# Mutations in a minibinder against a DNA polymerase beta subunit

The target was the DNA polymerase beta subunit of *Thioalkalivibrio nitratireducens*, possibly a single domain of it.

Target sequence: MRNASTIDPHTRSALAAFEPLVRKRYGAHFAGMVLFGSRARGDHRPDSDADVAIFIDATDDPIREQMDIAEDAYQVFLDTGVLIQPWVFTGRPDAPCASPAEGLLNAVEEEGLLF

Starting minibinder: SEELRELSETAIDLFLQFINGMVKLSVKKNPKKREELKEDLRELSREIIDVLNQIPEEDYDEDIRKIKREFRKFLPKIYQ

Structure prediction before any mutation:
Amino acid sequence: MRNASTIDPHTRSALAAFEPLVRKRYGAHFAGMVLFGSRARGDHRPDSDADVAIFIDATDDPIREQMDIAEDAYQVFLDTGVLIQPWVFTGRPDAPCASPAEGLLNAVEEEGLLF
Amino acid sequence: SEELRELSETAIDLFLQFINGMVKLSVKKNPKKREELKEDLRELSREIIDVLNQIPEEDYDEDIRKIKREFRKFLPKIYQ
């Protein structure tokens, strides 16, 4: 797990709470978790969301995946006060599958911190 | 076709954004901030509907049918 000096304690706490939920949900299908956006850059506001890309090796129900992971993010908010904005992608962080969310994948590639 | 596949992928992507927005609405306490977010979600919902309207019903796949079912549940929460 990467722990850059620019990640604030509140973001670290939220990611520490979120990662076990993600790993439990996806098990062996989990391919990576990447923090991106303002909290990865270190220019966030205290009330900024935490953008997190979750990579899994495949899915045949992307809507269910998103609804399920959003519930995990809600639990992290209740526990830590930081709202995770989760984004499920297929592939690996270094080799993502194609997605219509190209802007998000570009941000993940350019500024992402792998966990 | 390629166009139908792209429309379906776009609808899915927009709906994933909508799900994230609904979770954000569920935790926002300030009434003014809630109303601002509701308006953002209404705009997103119109965009989703516009994409769905470009897909003939005979070409709906299971993902599109699921989006329409879930939308029915969420729309009342952002319009009143």
């Amino acid at each position: 797990m990467r722990n850059a000096s620019t990640i604030d304690p509140h973001t670290r706490s939220a990611l520490a709470a979120f990662e076990p939920l993600v790993r439990k949900r996806y098990g062996a299908h989990f391919a990576g978790m990447v923090l991106f956006g303002s909290r990865a850059r270190g220019d966030h506001r205290p009330d900024s969301d935490a953008d997190v890309a979750i990579f899994i090796d495949a899915t045949d129900d992307p809507i269910r995946e998103q609804m399920d992971i959003a519930e995990d993010a809600y639990q992290v908010f209740l526990d830590t006060g930081v709202l995770i904005q989760p984004w499920v992608f297929t592939g690996r962080p270094d080799a993502p599958c194609a997605s219509p969310a190209e802007g998000l994948l570009n941000a993940v590639e350019e500024e992402g911190l792998l966990f | 076709s390629e166009e139908l596949r792209e429309l379906s992928e776009t609808a899915i992507d927009l709906f994933l954004q909508f799900i994230n927005g609904m979770v954000k609405l569920s935790v926002k306490k300030n009434p003014k901030k809630r109303e601002e977010l509701k308006e953002d979600l209404r705009e997103l919902s119109r965009e989703i509907i516009d994409v769905l309207n470009q897909i003939p019903e005979e070409d709906y796949d299971e993902d599109i049918r699921k989006i329409k079912r879930e939308f029915r549940k969420f729309l009342p929460k952002i319009y009143q």

All structures, and all gains, losses and ties in binding, were estimated by computation rather than measured.

## The target-facing side of helix 1

The first variant, K24F, was a far poorer predicted binder than the starting design. In the binder's first helix, K24 had formed a salt bridge with target D49 while resting against L83. Phenylalanine could not be placed reliably in the complex. It may have suited the leucine, but it had no charge to offer the aspartate.

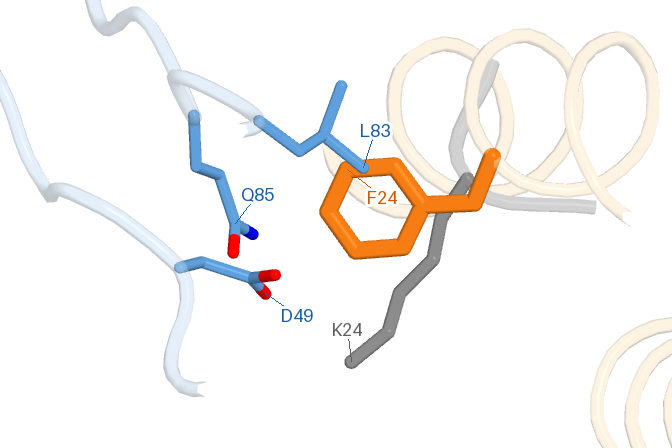
K24F near target D49, L83 and Q85, with the old side chain in gray, the new one in orange and target residues in blue. These views use one predicted model apiece and draw its polar contacts as dashes; the text follows the consensus of the predictions, so the two can differ.

Together, I12L in helix 1 and E70I in helix 3 were predicted to impair binding severely. Binder I12 had lain against target P62, and binder E70 against target M67. Both replacements were hydrophobic, like those partners, yet the model settled on no dependable arrangement. Neither mutation could be blamed individually.

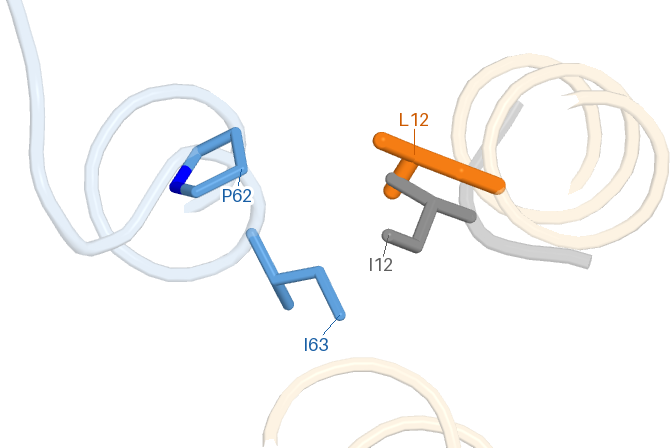
I12L beside target P62 and I63.

L16F gave a better predicted binder and became the incumbent, the design against which further variants were judged. The helix 1 leucine had touched target I63 and Q66, whereas phenylalanine reached P62, Q66 and W87. Its broad ring probably filled the space between the proline and the tryptophan more completely. Nearby, binder D13 gained contact with target A101, and binder I12 lost P62.

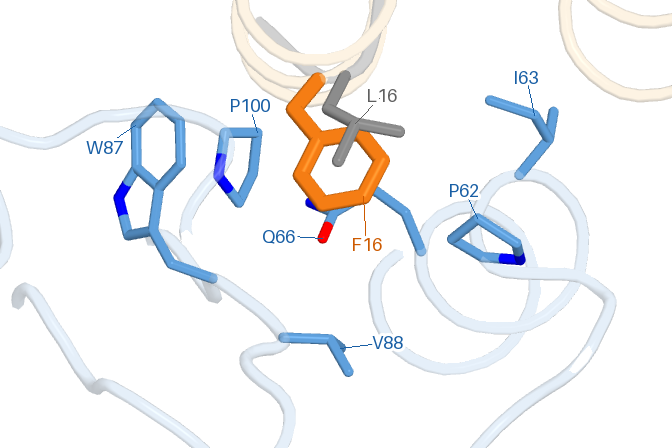
L16F among target P62, I63, Q66, W87, V88 and P100.

Predicted binding was essentially unchanged by E9D with Y60V, and the incumbent stayed. In helix 1, aspartate sat against target P100, which glutamate had only grazed. Binder position 60, in a loop, made no lasting target contact with either side chain. Binder D13 lost target A101 and binder K24 lost some packing against D49, but these small exchanges had no evident net effect.

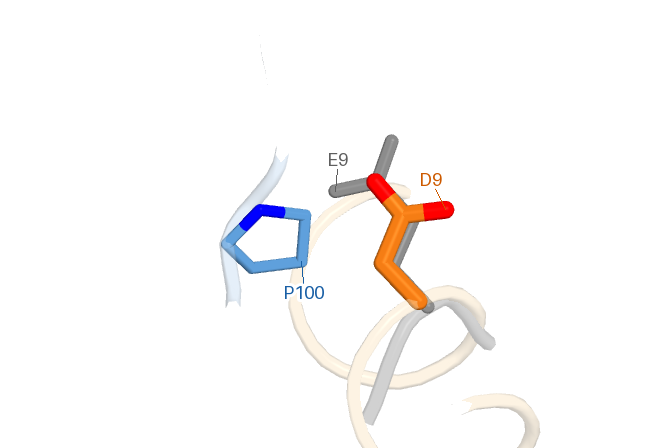
E9D next to target P100.

Combining V27M with E70K made a much poorer predicted binder. Valine in helix 1 had nestled against target Y74 and F77, and the helix 3 glutamate against target M67. No trustworthy complex emerged for the variant. A longer side chain at the aromatic patch or the charge reversal could have been responsible.

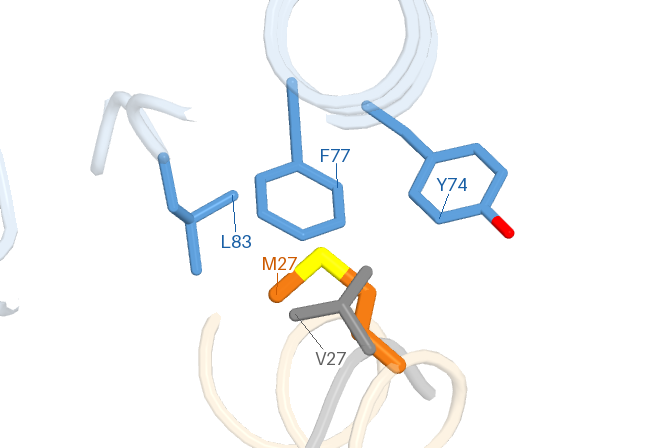
V27M at target Y74, F77 and L83.

## Around target D61, P62 and I63

F15M with D63T was predicted to improve binding, and both mutations joined F16 in a new incumbent. Methionine in helix 1 kept the phenylalanine's contact with target I63. In helix 3, threonine still touched target P62 but removed a negative charge that had sat close to target D61. Binder F16 also gained target V88, while binder I12, D13 and K24 gave up some packing. Relief of charge repulsion was a plausible cause, although neither mutation was tested alone.

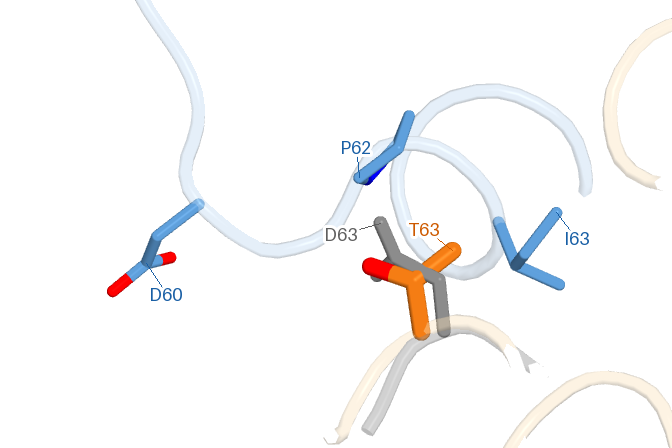
D63T near target D60, P62 and I63.

I67L, a seemingly conservative mutation in helix 3, was predicted to impair binding heavily. The binder's isoleucine had leaned on target I63, and with leucine the docking became uncertain. Because these side chains are isomers, the result suggested that the position of the branch mattered, either against the target or within the binder's own fold.

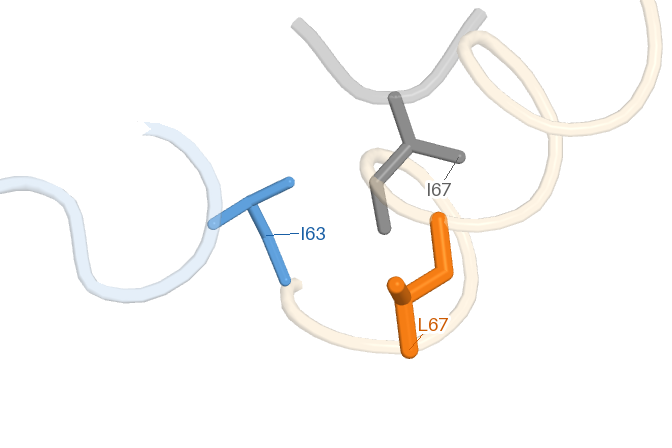
I67L beside target I63.

K66N left predicted binding about level and was not kept. The helix 3 lysine had lain along target D61, I63 and R64, forming a salt bridge with D61 but also approaching the positive charge of R64. Asparagine made just a hydrogen bond to D61. Losing an attraction and a repulsion together may have roughly balanced out.

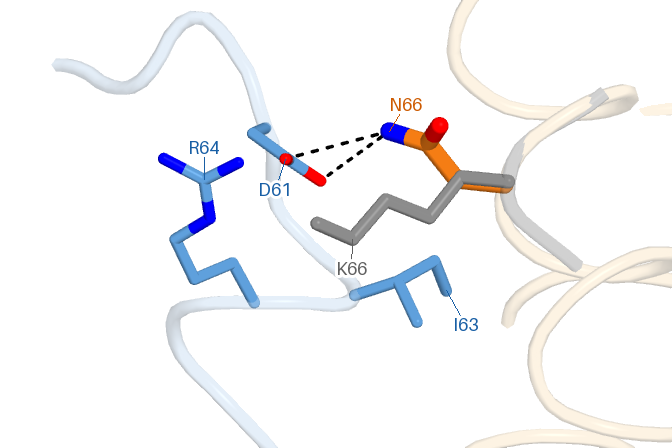
K66N near target D61, I63 and R64.

## Along the length of helix 1

The variant carrying E9D and S26A was neither a better nor a poorer predicted binder, so the incumbent remained. Aspartate touched target P100 as glutamate had, and alanine, like serine, only brushed target Y74. Binder N20 lost its hydrogen bond to target Q85, which suggested that this particular bond was dispensable.

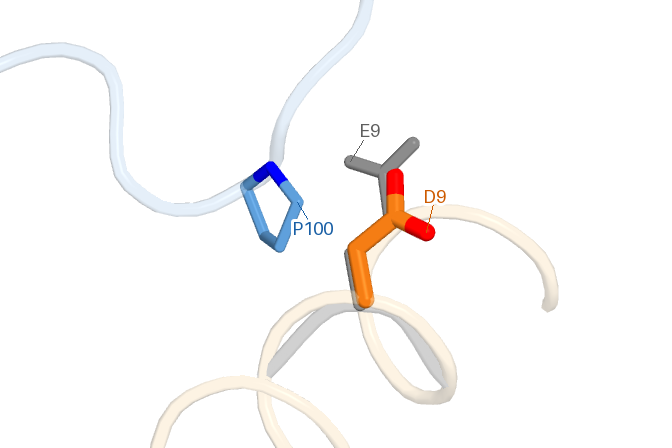
E9D against target P100.

E9Q paired with M15R produced a far poorer predicted binder. Binder E9 had rested on target P100 and binder M15 on target I63, but the variant could not be positioned with any certainty. Bringing a charged arginine to a hydrophobic contact looked the more disruptive change, though this pair alone could not establish that.

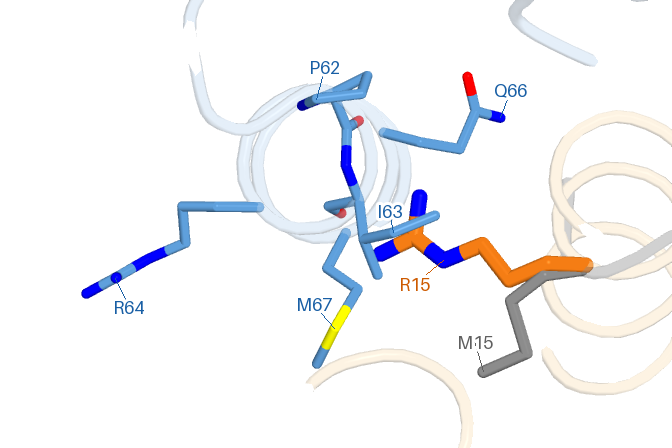
M15R near target P62, I63, R64, Q66 and M67, with the variant laid onto the earlier design's pose.

D13Y had little effect on predicted binding and was set aside. The binder's aspartate had touched target P100, whereas tyrosine spread across W87, A101 and L104. The contacts did not explain why this wider hydrophobic footprint brought no gain.

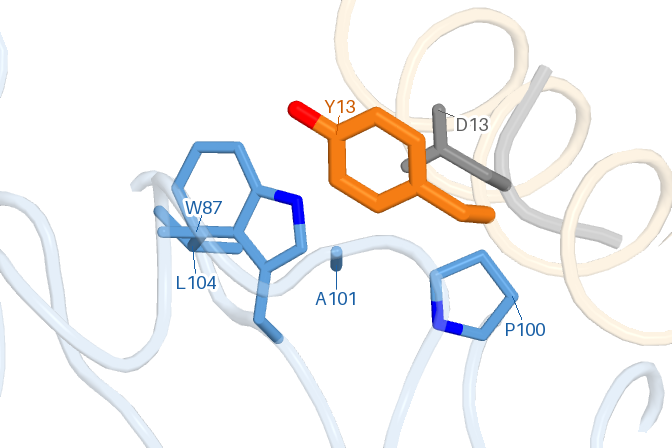
D13Y among target W87, P100, A101 and L104.

V27H was predicted to impair binding sharply. Histidine stayed against target Y74 and formed a hydrogen bond to E71, but lost the valine's contact with F77. The whole binder shifted: its E9 approached the like charge of target E102, and its F16 came away from target P62, I63 and V88. A larger, polar ring apparently fitted the aromatic patch badly enough to disturb packing several helical turns away.

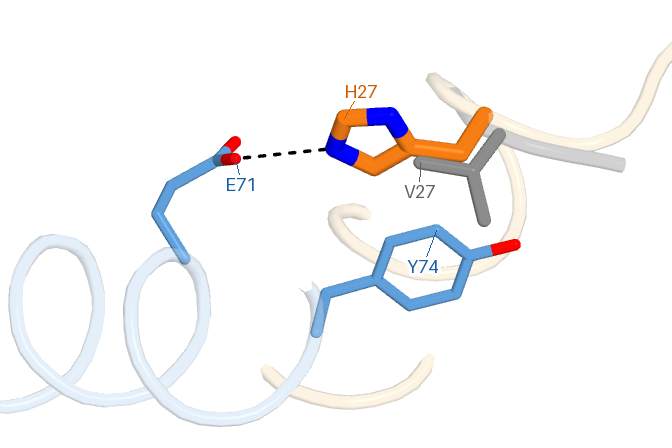
V27H near target E71 and Y74, with the old binder laid onto the new pose.

## Where helices 1 and 3 meet the target

With Q17R and K66S, predicted binding held roughly steady, and neither mutation was retained. Arginine in helix 1 lay on target W87, as glutamine had. Serine in helix 3 touched only target I63, giving up both the D61 salt bridge and the proximity to R64, while binder F74 gained contact with target M67. As with asparagine, the salt bridge appeared to be expendable.

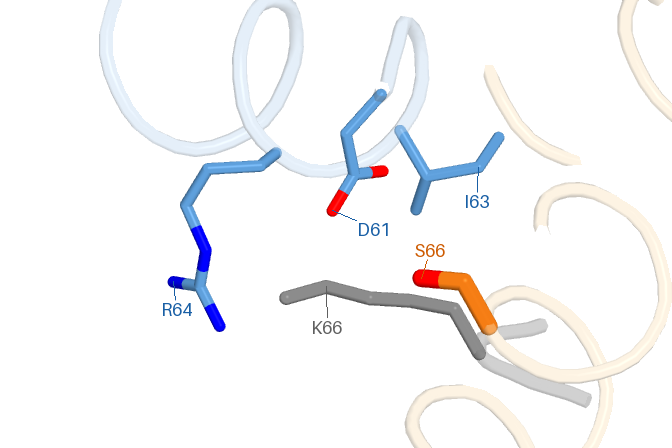
K66S near target D61, I63 and R64.

I19L with K66G yielded a much poorer predicted binder. Leucine in helix 1 preserved the contacts with target Q66 and M67, but glycine in helix 3 made no persistent contact. Binder N20 lost its hydrogen bond to target Q85, and binder V23 parted from target Y74. Glycine may have loosened its helix, or leucine's different shape may have nudged helix 1 out of place; the two effects could not be separated.

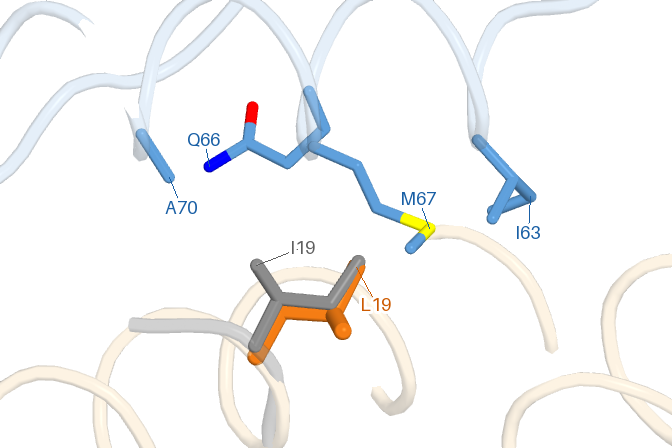
I19L among target I63, Q66, M67 and A70.

K66R was a comparable predicted binder and did not displace the incumbent. Arginine reproduced the lysine's salt bridge with target D61, its contacts with I63 and R64, and its closeness to the charge of R64. The same mixture of attraction and repulsion was consistent with the unchanged outcome.

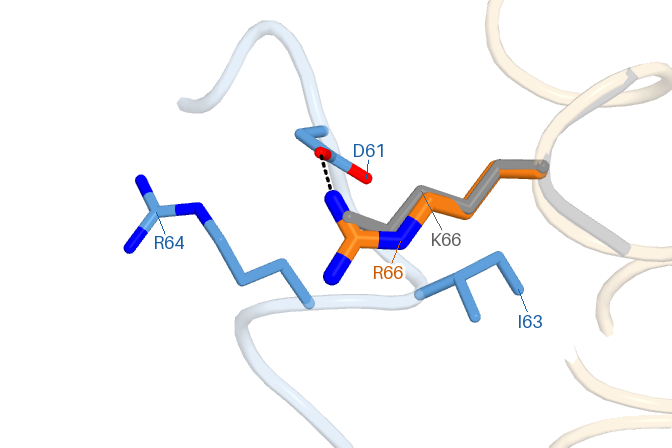
K66R near target D61, I63 and R64.

## The middle of helix 1

On its own, M15R was predicted to impair binding drastically. The binder's methionine had covered target I63, and arginine again left the complex without a reliable arrangement. This mutation was therefore enough to account for the earlier loss alongside E9Q. Since phenylalanine and methionine had both been accommodated, the likely problem was a positive charge in a hydrophobic site, with target R64 nearby.

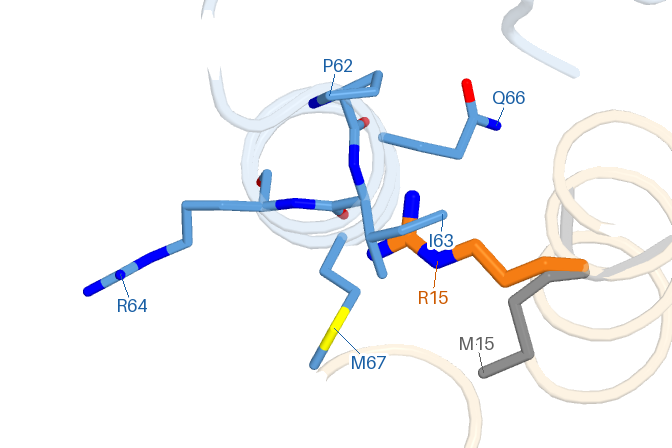
M15R alone near target P62, I63, R64, Q66 and M67, with the variant laid onto the earlier design's pose.

D13N with F16I made a poorer predicted binder. Asparagine left target P100 and only skimmed A101. Isoleucine kept target Q66 and W87 but no longer reached P62, I63 or V88 as phenylalanine had. Binder I12 and K24 recovered some packing, while binder N20 lost its bond to target Q85. Removal of the ring was the likelier cause, given the earlier gain from L16F, though D13N may have contributed.

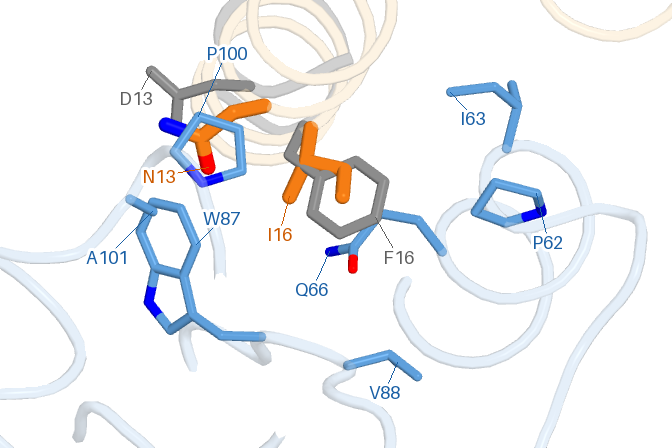
F16I and D13N among target P62, I63, Q66, W87, V88, P100 and A101.

N20Q was a far poorer predicted binder. The binder's asparagine had formed hydrogen bonds with target Q66 and Q85 and with the backbone of P86. Glutamine kept the backbone bond and lay against Q85, P86 and W87, but lost the bonds to Q66 and Q85. As the Q85 bond had been lost before without penalty, the missing link to Q66, or the difficulty of fitting an extra methylene, probably mattered more.

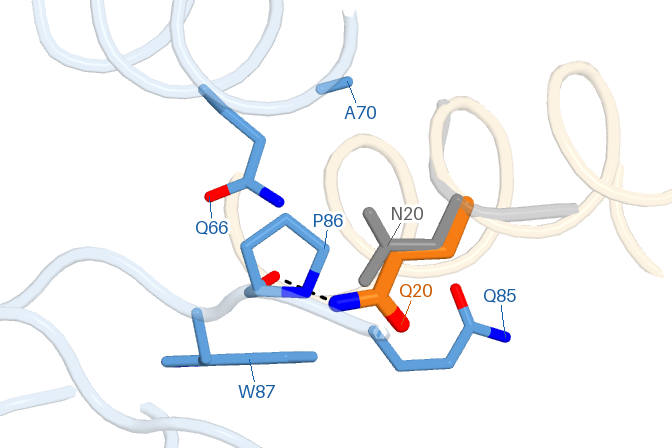
N20Q among target Q66, A70, Q85, P86 and W87.

## The interface as a whole

The best design carried F15M, L16F and D63T. It was a far better predicted binder than the starting design, and its interface was modelled with confidence.

Final minibinder: SEELRELSETAIDLMFQFINGMVKLSVKKNPKKREELKEDLRELSREIIDVLNQIPEEDYDETIRKIKREFRKFLPKIYQ

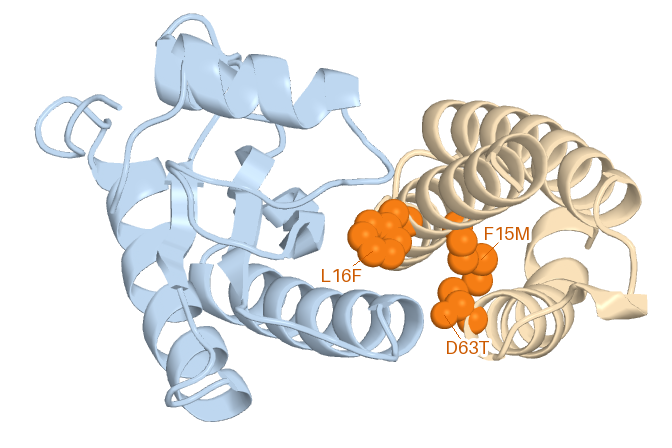
The final complex, with the target in pale blue, the binder in pale orange and side chains that differ from the start as orange spheres.

The predictions favored an interface carried by helix 1 and supported by helix 3. Binder position 16 did best with an aromatic ring spanning target P62, I63, Q66, W87 and V88. Against target I63, binder position 15 suited a hydrophobic residue such as methionine, and position 67 preferred isoleucine to leucine. Compact valine at binder position 27 fitted target Y74 and F77.

Among the polar contacts, the predictions favored a short amide at binder position 20, within reach of target Q66 and the P86 backbone, and lysine at position 24 opposite target D49. Neutral threonine at binder position 63, near target D61, was favored in combination with M15. Binder positions 9, 13, 17, 26, 60 and 66 accepted some substitutions without a predicted gain.

The mutations to avoid, by these estimates, were arginine at binder position 15, glutamine at 20, phenylalanine at 24, histidine at 27 and leucine at 67. Binder I12, I19 and E70 were safest left alone, and glycine at 66 was suspect, although these changes were tested only in pairs. Overall, the modelled target rewarded a close fit and compatible charge more than added contact area.